# Fitting a minibinder to the helices of a PspA/IM30 protein

Let's begin with a lysine. It stands out from a helix of our target, a PspA/IM30 family protein from Cyanobacteriota, and offers a partner two things: a charged tip to pair with and a hydrocarbon stem to lean against.

Here is the target: MKLLDYPAAIAEQQRKLLRAEQHVRRLQDVVNHLTAEIDTAIAFDTDLKNDAQRKAKRIELMKSAEYRKALANLQITQDQRAETEIDLTLLRNQFSALKLEMREAIATHELQMLDAA

And here is our starting minibinder, 67 residues long: MTIEDFKREVNRVLEAFRNAGDGDKSAYIDRLHDLMERSNRELPDPDDRDEITSRLISALLEILRRR

In silico complex, binder last:
């Protein structure tokens, strides 16, 4: 990749990170919706007579396959976001390294011009 | 499975949910979760994983909003 291509590549990778962050937020909304359903079911369950029974029921419902899989899906999106962020960091570091290499080449050329004089 | 196979499977789950009416939502959500785990393992291209993840989340939210 050429030095002049890096700003556009970084911008594109930043857009991918924004989409990955959106997936995390939307799947957090899925988990929040399931949590609200659990709390609603407990609030309207007349068989639950005290706070200890309601707490035990909440723990039981949060162990359900549906709730556990929603949390696992959230983790998958968080991992996808983290990988995307690593890729962005790599592009930024590569750009920085190439800029430094260019400055050193310019400085070397200027010294050669002085020695020729 | 290819990305087109995953797209087809997500659509099949959604169509089955829409046609079932007041059926058990848990089964459809479980199928979508399994598809998400599979797509994360089987699709090598991050852009393909992003697209399938987006479709799966949209499907999950559609099922959850049917109340």
């Amino acid at each position: 990749m050429k030095l002049l291509d890096y700003p556009a590549a970084i911008a594109e990778q930043q857009r991918k990170l924004l989409r990955a962050e959106q997936h995390v937020r939307r799947l957090q909304d899925v988990v929040n919706h399931l949590t609200a359903e659990i709390d609603t079911a407990i609030a309207f369950d007349t068989d639950l007579k005290n706070d200890a029974q309601r707490k035990a029921k909440r723990i039981e419902l949060m162990k359900s396959a549906e709730y556990r899989k929603a949390l696992a899906n959230l983790q998958i999106t968080q991992d996808q976001r983290a990988e995307t962020e690593i890729d962005l960091t790599l592009l930024r570091n590569q750009f920085s390294a190439l800029k430094l290499e260019m400055r050193e080449a310019i400085a070397t050329h200027e010294l050669q011009m002085l020695d020729a004089a | 499975m290819t990305i087109e196979d995953f797209k087809r499977e997500v659509n099949r789950v959604l169509e089955a949910f829409r046609n079932a009416g007041d059926g058990d939502k848990s089964a459809y959500i479980d199928r979508l979760h399994d598809l998400m785990e599979r797509s994360n393992r089987e699709l090598p291209d991050p852009d393909d994983r992003d697209e399938i993840t987006s479709r799966l989340i949209s499907a999950l939210l559609e099922i959850l909003r049917r109340r």

Every structure and outcome we discuss is a computed prediction, untested by experiment.

Our lysine is target Lys69. The binder's second helix runs past it and on to target Asn73, Ile76 and Gln80. The third helix covers target His23, Arg26, Leu27 and Val30. Each trial mutates the best binder so far, which we call the reference.

## Trial 1: Asp30→Val

Our mutation is Asp30→Val, and the prediction classes it as strongly affinity-reducing. In the reference, this second-helix aspartate rests against target Lys69 and forms a salt bridge with it. With valine, the binder cannot be placed reliably. In these surroundings, it seems, nothing makes up for the lost charge pair. We keep the starting design.

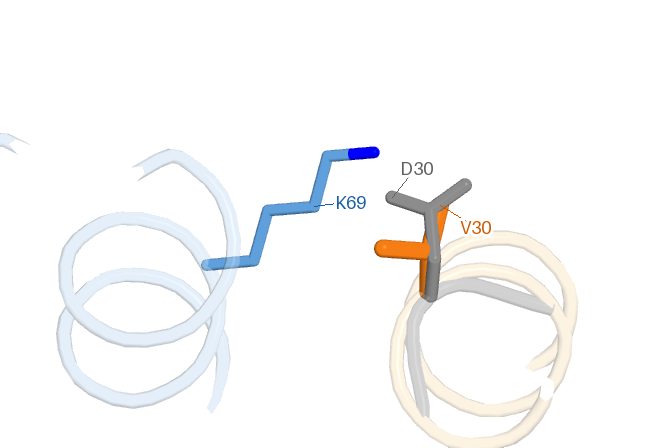
Asp30→Val laid onto the earlier pose, with the old side chain gray, the new one orange and target Lys69 blue. Here and below, any dashes link polar atoms that lie close in one sampled model; the text follows the consensus of the predictions, so the two can differ.

## Trial 2: Ser54→Asp + Leu56→Ala

Ser54→Asp + Leu56→Ala renders the binder more potent in predicted binding. Ser54, on the third helix, only grazes target His23 and Arg26, whereas aspartate settles against the histidine and forms a salt bridge with the arginine. Position 56 makes no steady contact either way. Elsewhere, binder Arg67 gains a salt bridge to target Glu66, and binder Lys25 loses one to target Glu37. The charge pair at 54 is a plausible cause, but we cannot separate the mutations. Both enter the reference.

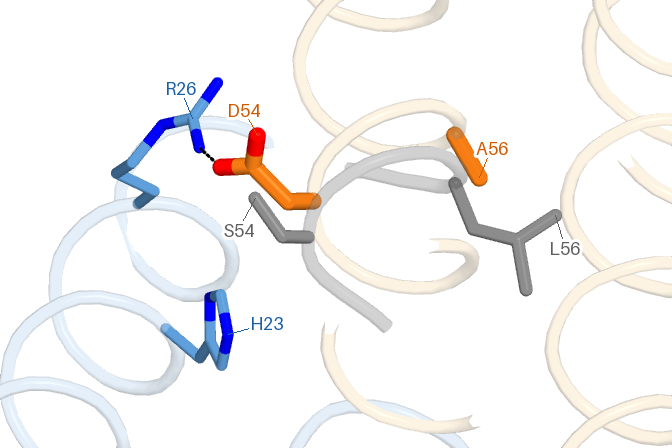
Ser54→Asp + Leu56→Ala, shown with target His23 and Arg26.

## Trial 3: His33→Ala

Carrying His33→Ala, the binder forms a far weaker predicted interaction than the reference. Binder His33, on the second helix, lies against target Lys69 and Ala70 and hydrogen-bonds to Asn73. The alanine variant finds no convincing pose, probably because a lone methyl group cannot fill that space. Histidine stays.

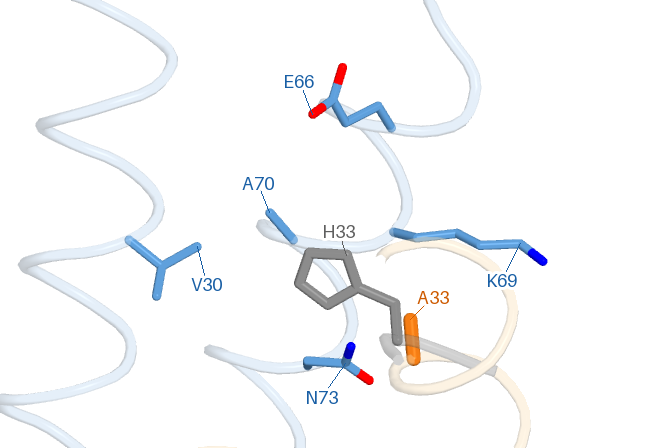
His33→Ala, shown with target Lys69, Ala70 and Asn73.

## Trial 4: Asp34→Tyr

Predicted binding after Asp34→Tyr is sharply reduced. Binder Asp34 sits a turn beyond Asp30 and also forms a salt bridge with target Lys69. Tyrosine leaves the binding arrangement uncertain. A bulky, neutral ring presumably serves the lysine's positive tip less well than a carboxylate does, and we retain the aspartate.

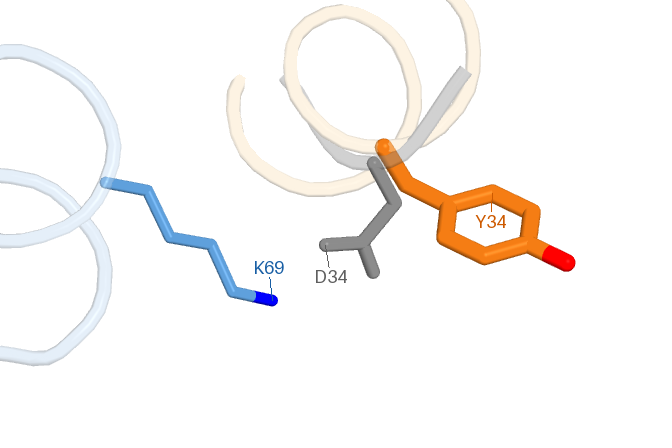
Asp34→Tyr beside target Lys69.

## Trial 5: Asp54→His

In the presence of Asp54→His, modelled binding appears greatly diminished. The new side chain still meets target His23, but the salt bridge with target Arg26 gives way to a hydrogen bond. Binder Arg67 also loses its bridges to target Glu37 and Glu66. This single mutation suggests that negative charge matters at position 54, so Asp54 remains.

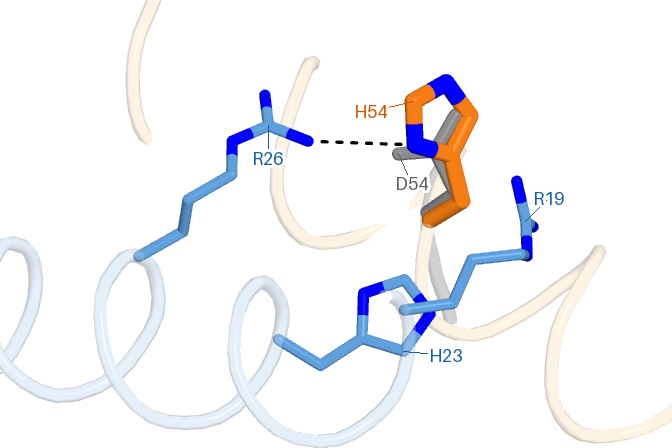
Asp54→His among target Arg19, His23 and Arg26.

## Trial 6: Met36→Leu

The mutation is Met36→Leu, and its computed classification is strongly affinity-enhancing. Both side chains reach from the second helix to target Asn73, and neighboring binder Glu37 now touches target Ile76. These contacts hardly explain so large a gain. Perhaps leucine, which is less flexible and well suited to helices, steadies this face. Leu36 joins the reference.

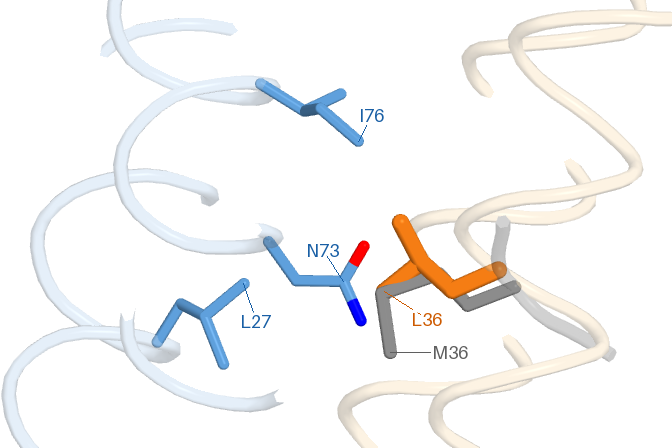
Met36→Leu with target Leu27, Asn73 and Ile76.

## Trial 7: Asp47→Gln + Ile57→Tyr

Asp47→Gln + Ile57→Tyr is predicted to render the binder far less potent. On the third helix, Asp47 pairs with target Lys16, while Ile57 nestles among target His23, Arg26 and Leu27. The variant has no dependable pose. Tyrosine may crowd that niche, the lost charge may matter, or both. Neither mutation is kept.

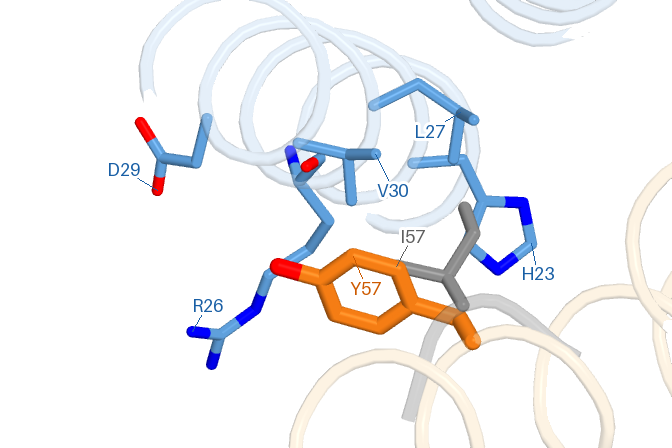
Ile57→Tyr facing target His23, Arg26 and Leu27.

## Trial 8: Glu37→Trp + Thr53→Arg

Carrying Glu37→Trp + Thr53→Arg, the binder forms a weaker computed interaction than the reference. Binder Glu37 leans on target Ile76, but tryptophan only brushes that residue and Asn73. On the third helix, arginine preserves threonine's contact with target His23. Meanwhile, binder His33 loses a hydrogen bond to target Asn73, and binder Asp47 and Arg67 lose bridges to target Lys16 and Glu66, respectively. The added bulk may disturb how the helices sit. The reference stands.

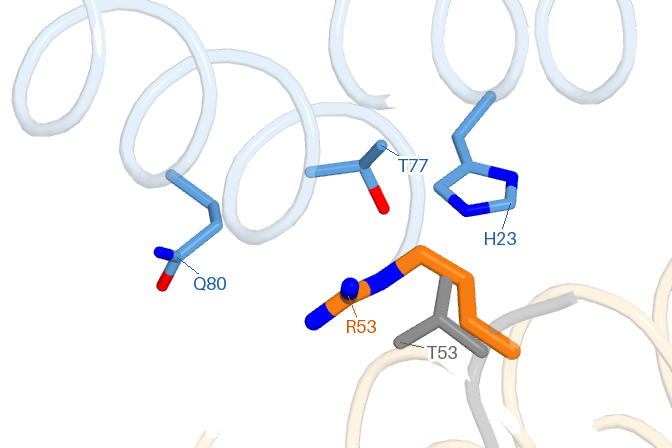
Thr53→Arg with target His23, Thr77 and Gln80.

## Trial 9: Leu60→Val

Binding after Leu60→Val is expected to be much reduced. Binder Leu60, on the third helix, scarcely reaches target Val30, yet with valine no trustworthy pose emerges. Direct contacts don't explain this. The shorter, beta-branched side chain might weaken the helix or the binder's own packing. We keep leucine.

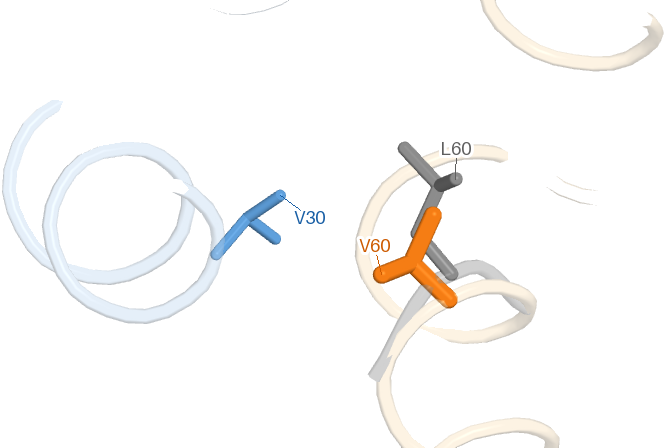
Leu60→Val laid onto the earlier pose, near target Val30.

## Trial 10: Arg49→Ala + Ile57→Gln

With Arg49→Ala + Ile57→Gln present, predicted binding appears severely diminished. Binder Arg49 only skims target Gln80, whereas Ile57 fits against target His23, Arg26 and Leu27. The variant cannot be positioned with confidence. We might suspect that polar glutamine suits this niche poorly, but here, as with tyrosine, a second mutation clouds the verdict. Both are dropped.

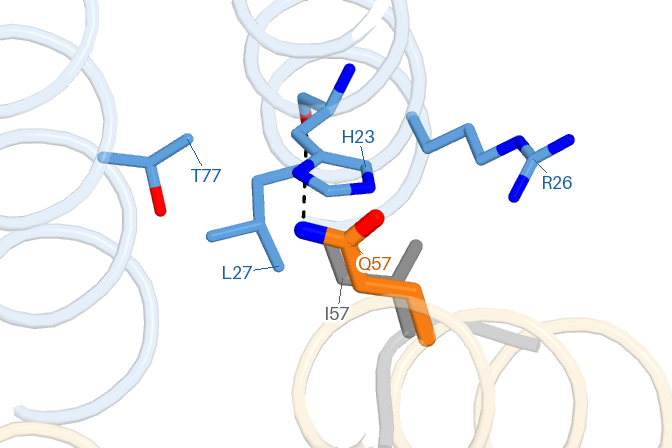
Ile57→Gln among target His23, Arg26, Leu27 and Thr77.

## Trial 11: His33→Val

For His33→Val, the predicted classification is strongly affinity-reducing. Where binder His33 spans target Lys69, Ala70 and Asn73, valine yields no reliable arrangement. Like alanine, it may simply be too short for the job. The reference is unchanged.

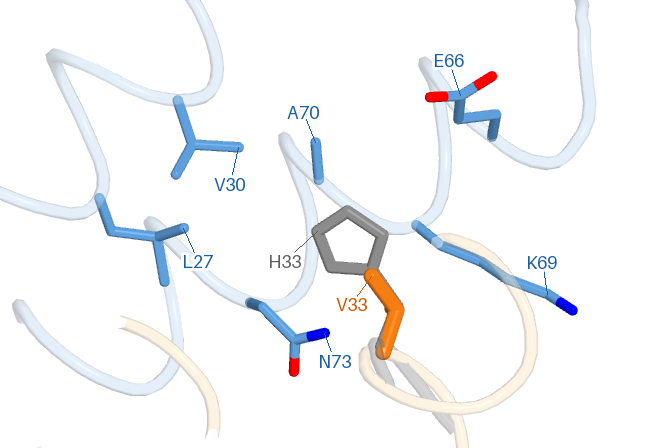
His33→Val laid onto the earlier pose, with target Lys69, Ala70 and Asn73.

## Trial 12: Glu37→Ala + Thr53→Leu

Glu37→Ala + Thr53→Leu renders the binder far less potent in computed binding. Binder position 37 trades its contact with target Ile76 for a glancing touch on Asn73. Leucine at 53 still meets target His23, and binder Arg67 loses its bridge to target Glu66. These modest changes leave the size of the drop unexplained, and we take neither mutation forward.

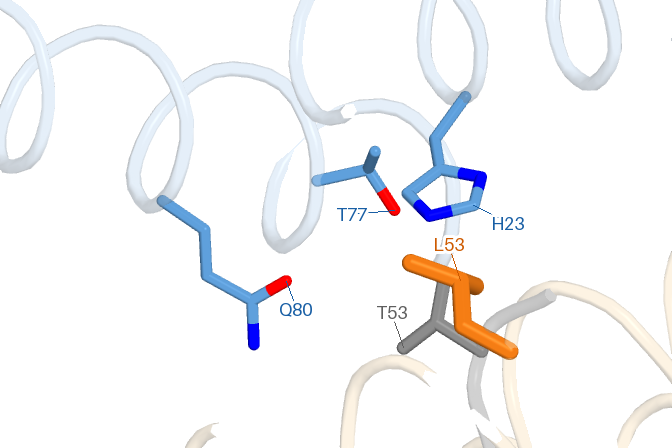
Thr53→Leu with target His23, Thr77 and Gln80.

## Trial 13: Asn40→Arg + Leu60→Met

Carrying Asn40→Arg + Leu60→Met, the binder makes a much weaker modelled interaction. Second-helix Asn40 touches target Ile76 and hydrogen-bonds to Gln80, while arginine keeps only the Ile76 contact. The pose also shifts: position 60, formerly near target Val30, now meets Asn73. Binder Leu36 picks up target Ile76, and binder Asp50 and Asp54 pick up Gln80, but the second helix loses packing against target Glu66, Lys69 and Ala70. The longer side chains may push the binder into a poorer fit. We stay with the reference.

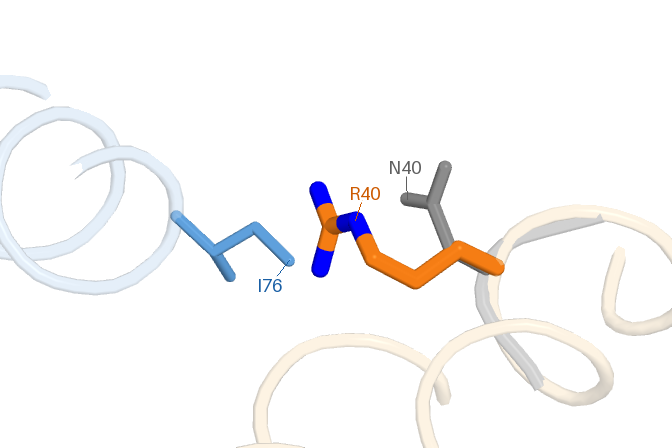
Asn40→Arg beside target Ile76, with the old binder laid onto the new pose.

## Trial 14: Asp30→Val + His33→Leu

Predicted binding after Asp30→Val + His33→Leu is improved. Binder position 30 gives up its salt bridge to target Lys69, and valine lies against Ala65, Glu66 and the lysine itself. Leucine at 33 loses histidine's side-chain hydrogen bond to target Asn73, keeps the backbone one, and covers Glu66, Lys69 and Ala70.

Around them, binder Ser26 hydrogen-bonds to target Glu66, binder Glu37 swaps its Ile76 contact for a backbone hydrogen bond with target Asn73, and binder Arg65 pairs with target Asp29. Binder Ile29 and Asp47 lose their holds on target Glu66 and Lys16.

Remember that Asp30→Val alone fares very badly. Beside leucine, valine plausibly becomes part of a nonpolar patch against the stems of the target's charged residues. We have no trial of this leucine alone, and the pair enters the reference together.

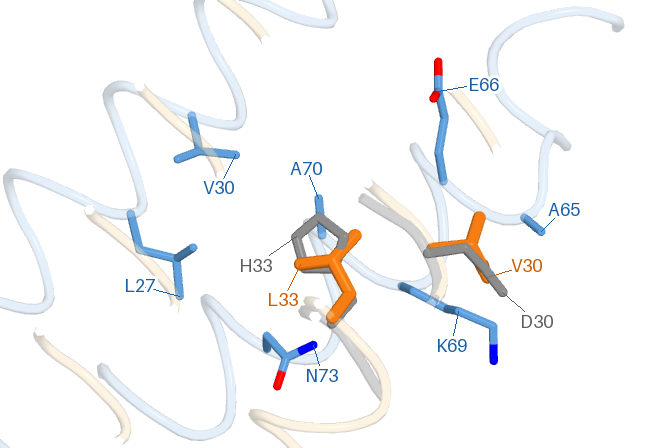
Asp30→Val + His33→Leu with target Ala65, Glu66, Lys69, Ala70 and Asn73.

## Trial 15: Ile29→Leu + Glu37→Ala

In the presence of Ile29→Leu + Glu37→Ala, computed binding appears essentially unaffected. Binder position 29 stays marginal, grazing target Glu66 and now Leu34. Alanine at 37 retains the backbone hydrogen bond with target Asn73, and binder Leu60 gains contact with target Val30. This tolerance hints that Thr53→Leu is the costlier mutation in trial 12, although the backgrounds differ. The reference holds.

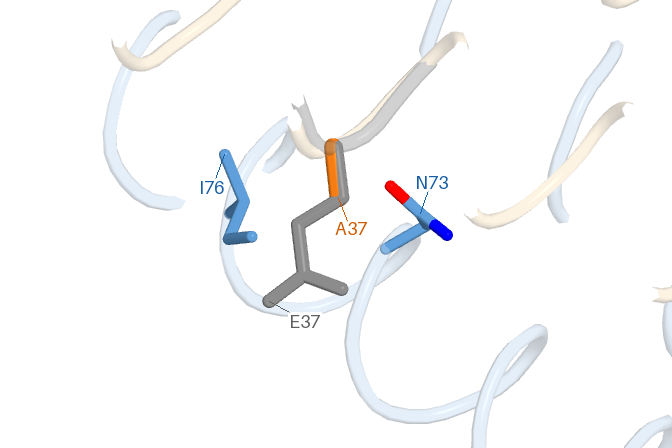
Glu37→Ala near target Asn73 and Ile76.

## Trial 16: Asn19→Ala + Arg67→Gln

Asn19→Ala + Arg67→Gln is classed, by prediction, as roughly affinity-neutral. Position 19, on the first helix, has no steady target contact before or after. The binder's terminal Arg67 touches target Glu37 and forms a salt bridge with it, and glutamine loses both interactions. A charge pair at a presumably mobile chain end may be worth little. Neither mutation is adopted.

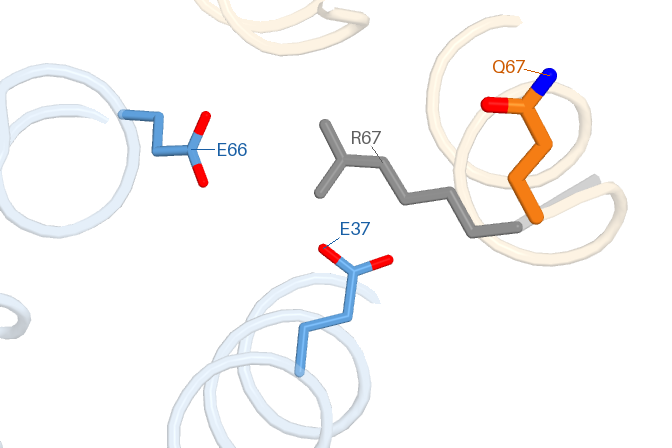
Arg67→Gln with target Glu37 and Glu66.

## What this target wants

Our best design comes from trial 14. It carries Asp30→Val + His33→Leu + Met36→Leu + Ser54→Asp + Leu56→Ala, has a confidently modelled interface, and is predicted to bind far better than the start.

Here is its sequence: MTIEDFKREVNRVLEAFRNAGDGDKSAYIVRLLDLLERSNRELPDPDDRDEITDRAISALLEILRRR

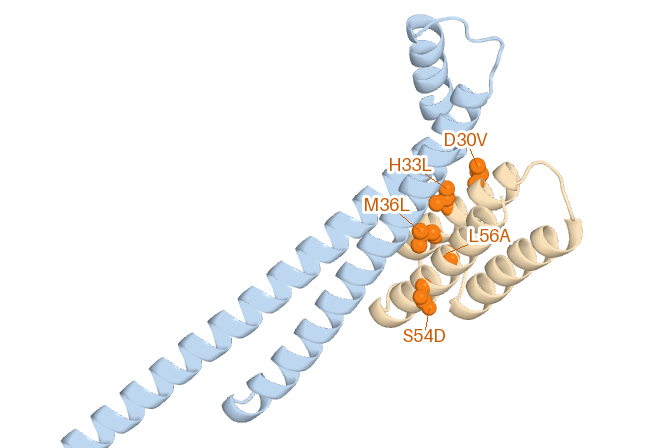
The final complex, with the target pale blue, the binder pale orange and the side chains that differ from the start as orange spheres.

So we return to target Lys69. On the binder's second helix, the predictions favor serving both its stem and its tip, with nonpolar Val30 and Leu33 together and acidic Asp34. Further along, they favor leucine at 36 against target Asn73, and the best design keeps Asn40 hydrogen-bonded to target Gln80.

On the third helix, they favor aspartate at 54 opposite target Arg26. Binder Asp50 pairs with target Arg19, and binder Leu61 and Leu64 cover target Val30, though no trial tests those positions. Leucine is preferred at 60 and, on the evidence of paired mutations only, isoleucine at 57 and compact threonine at 53.

The predictions disfavor short side chains at binder position 33, valine at 30 while histidine remains at 33, shortening Leu60, and replacing the acids at 34 or 54 with neutral rings.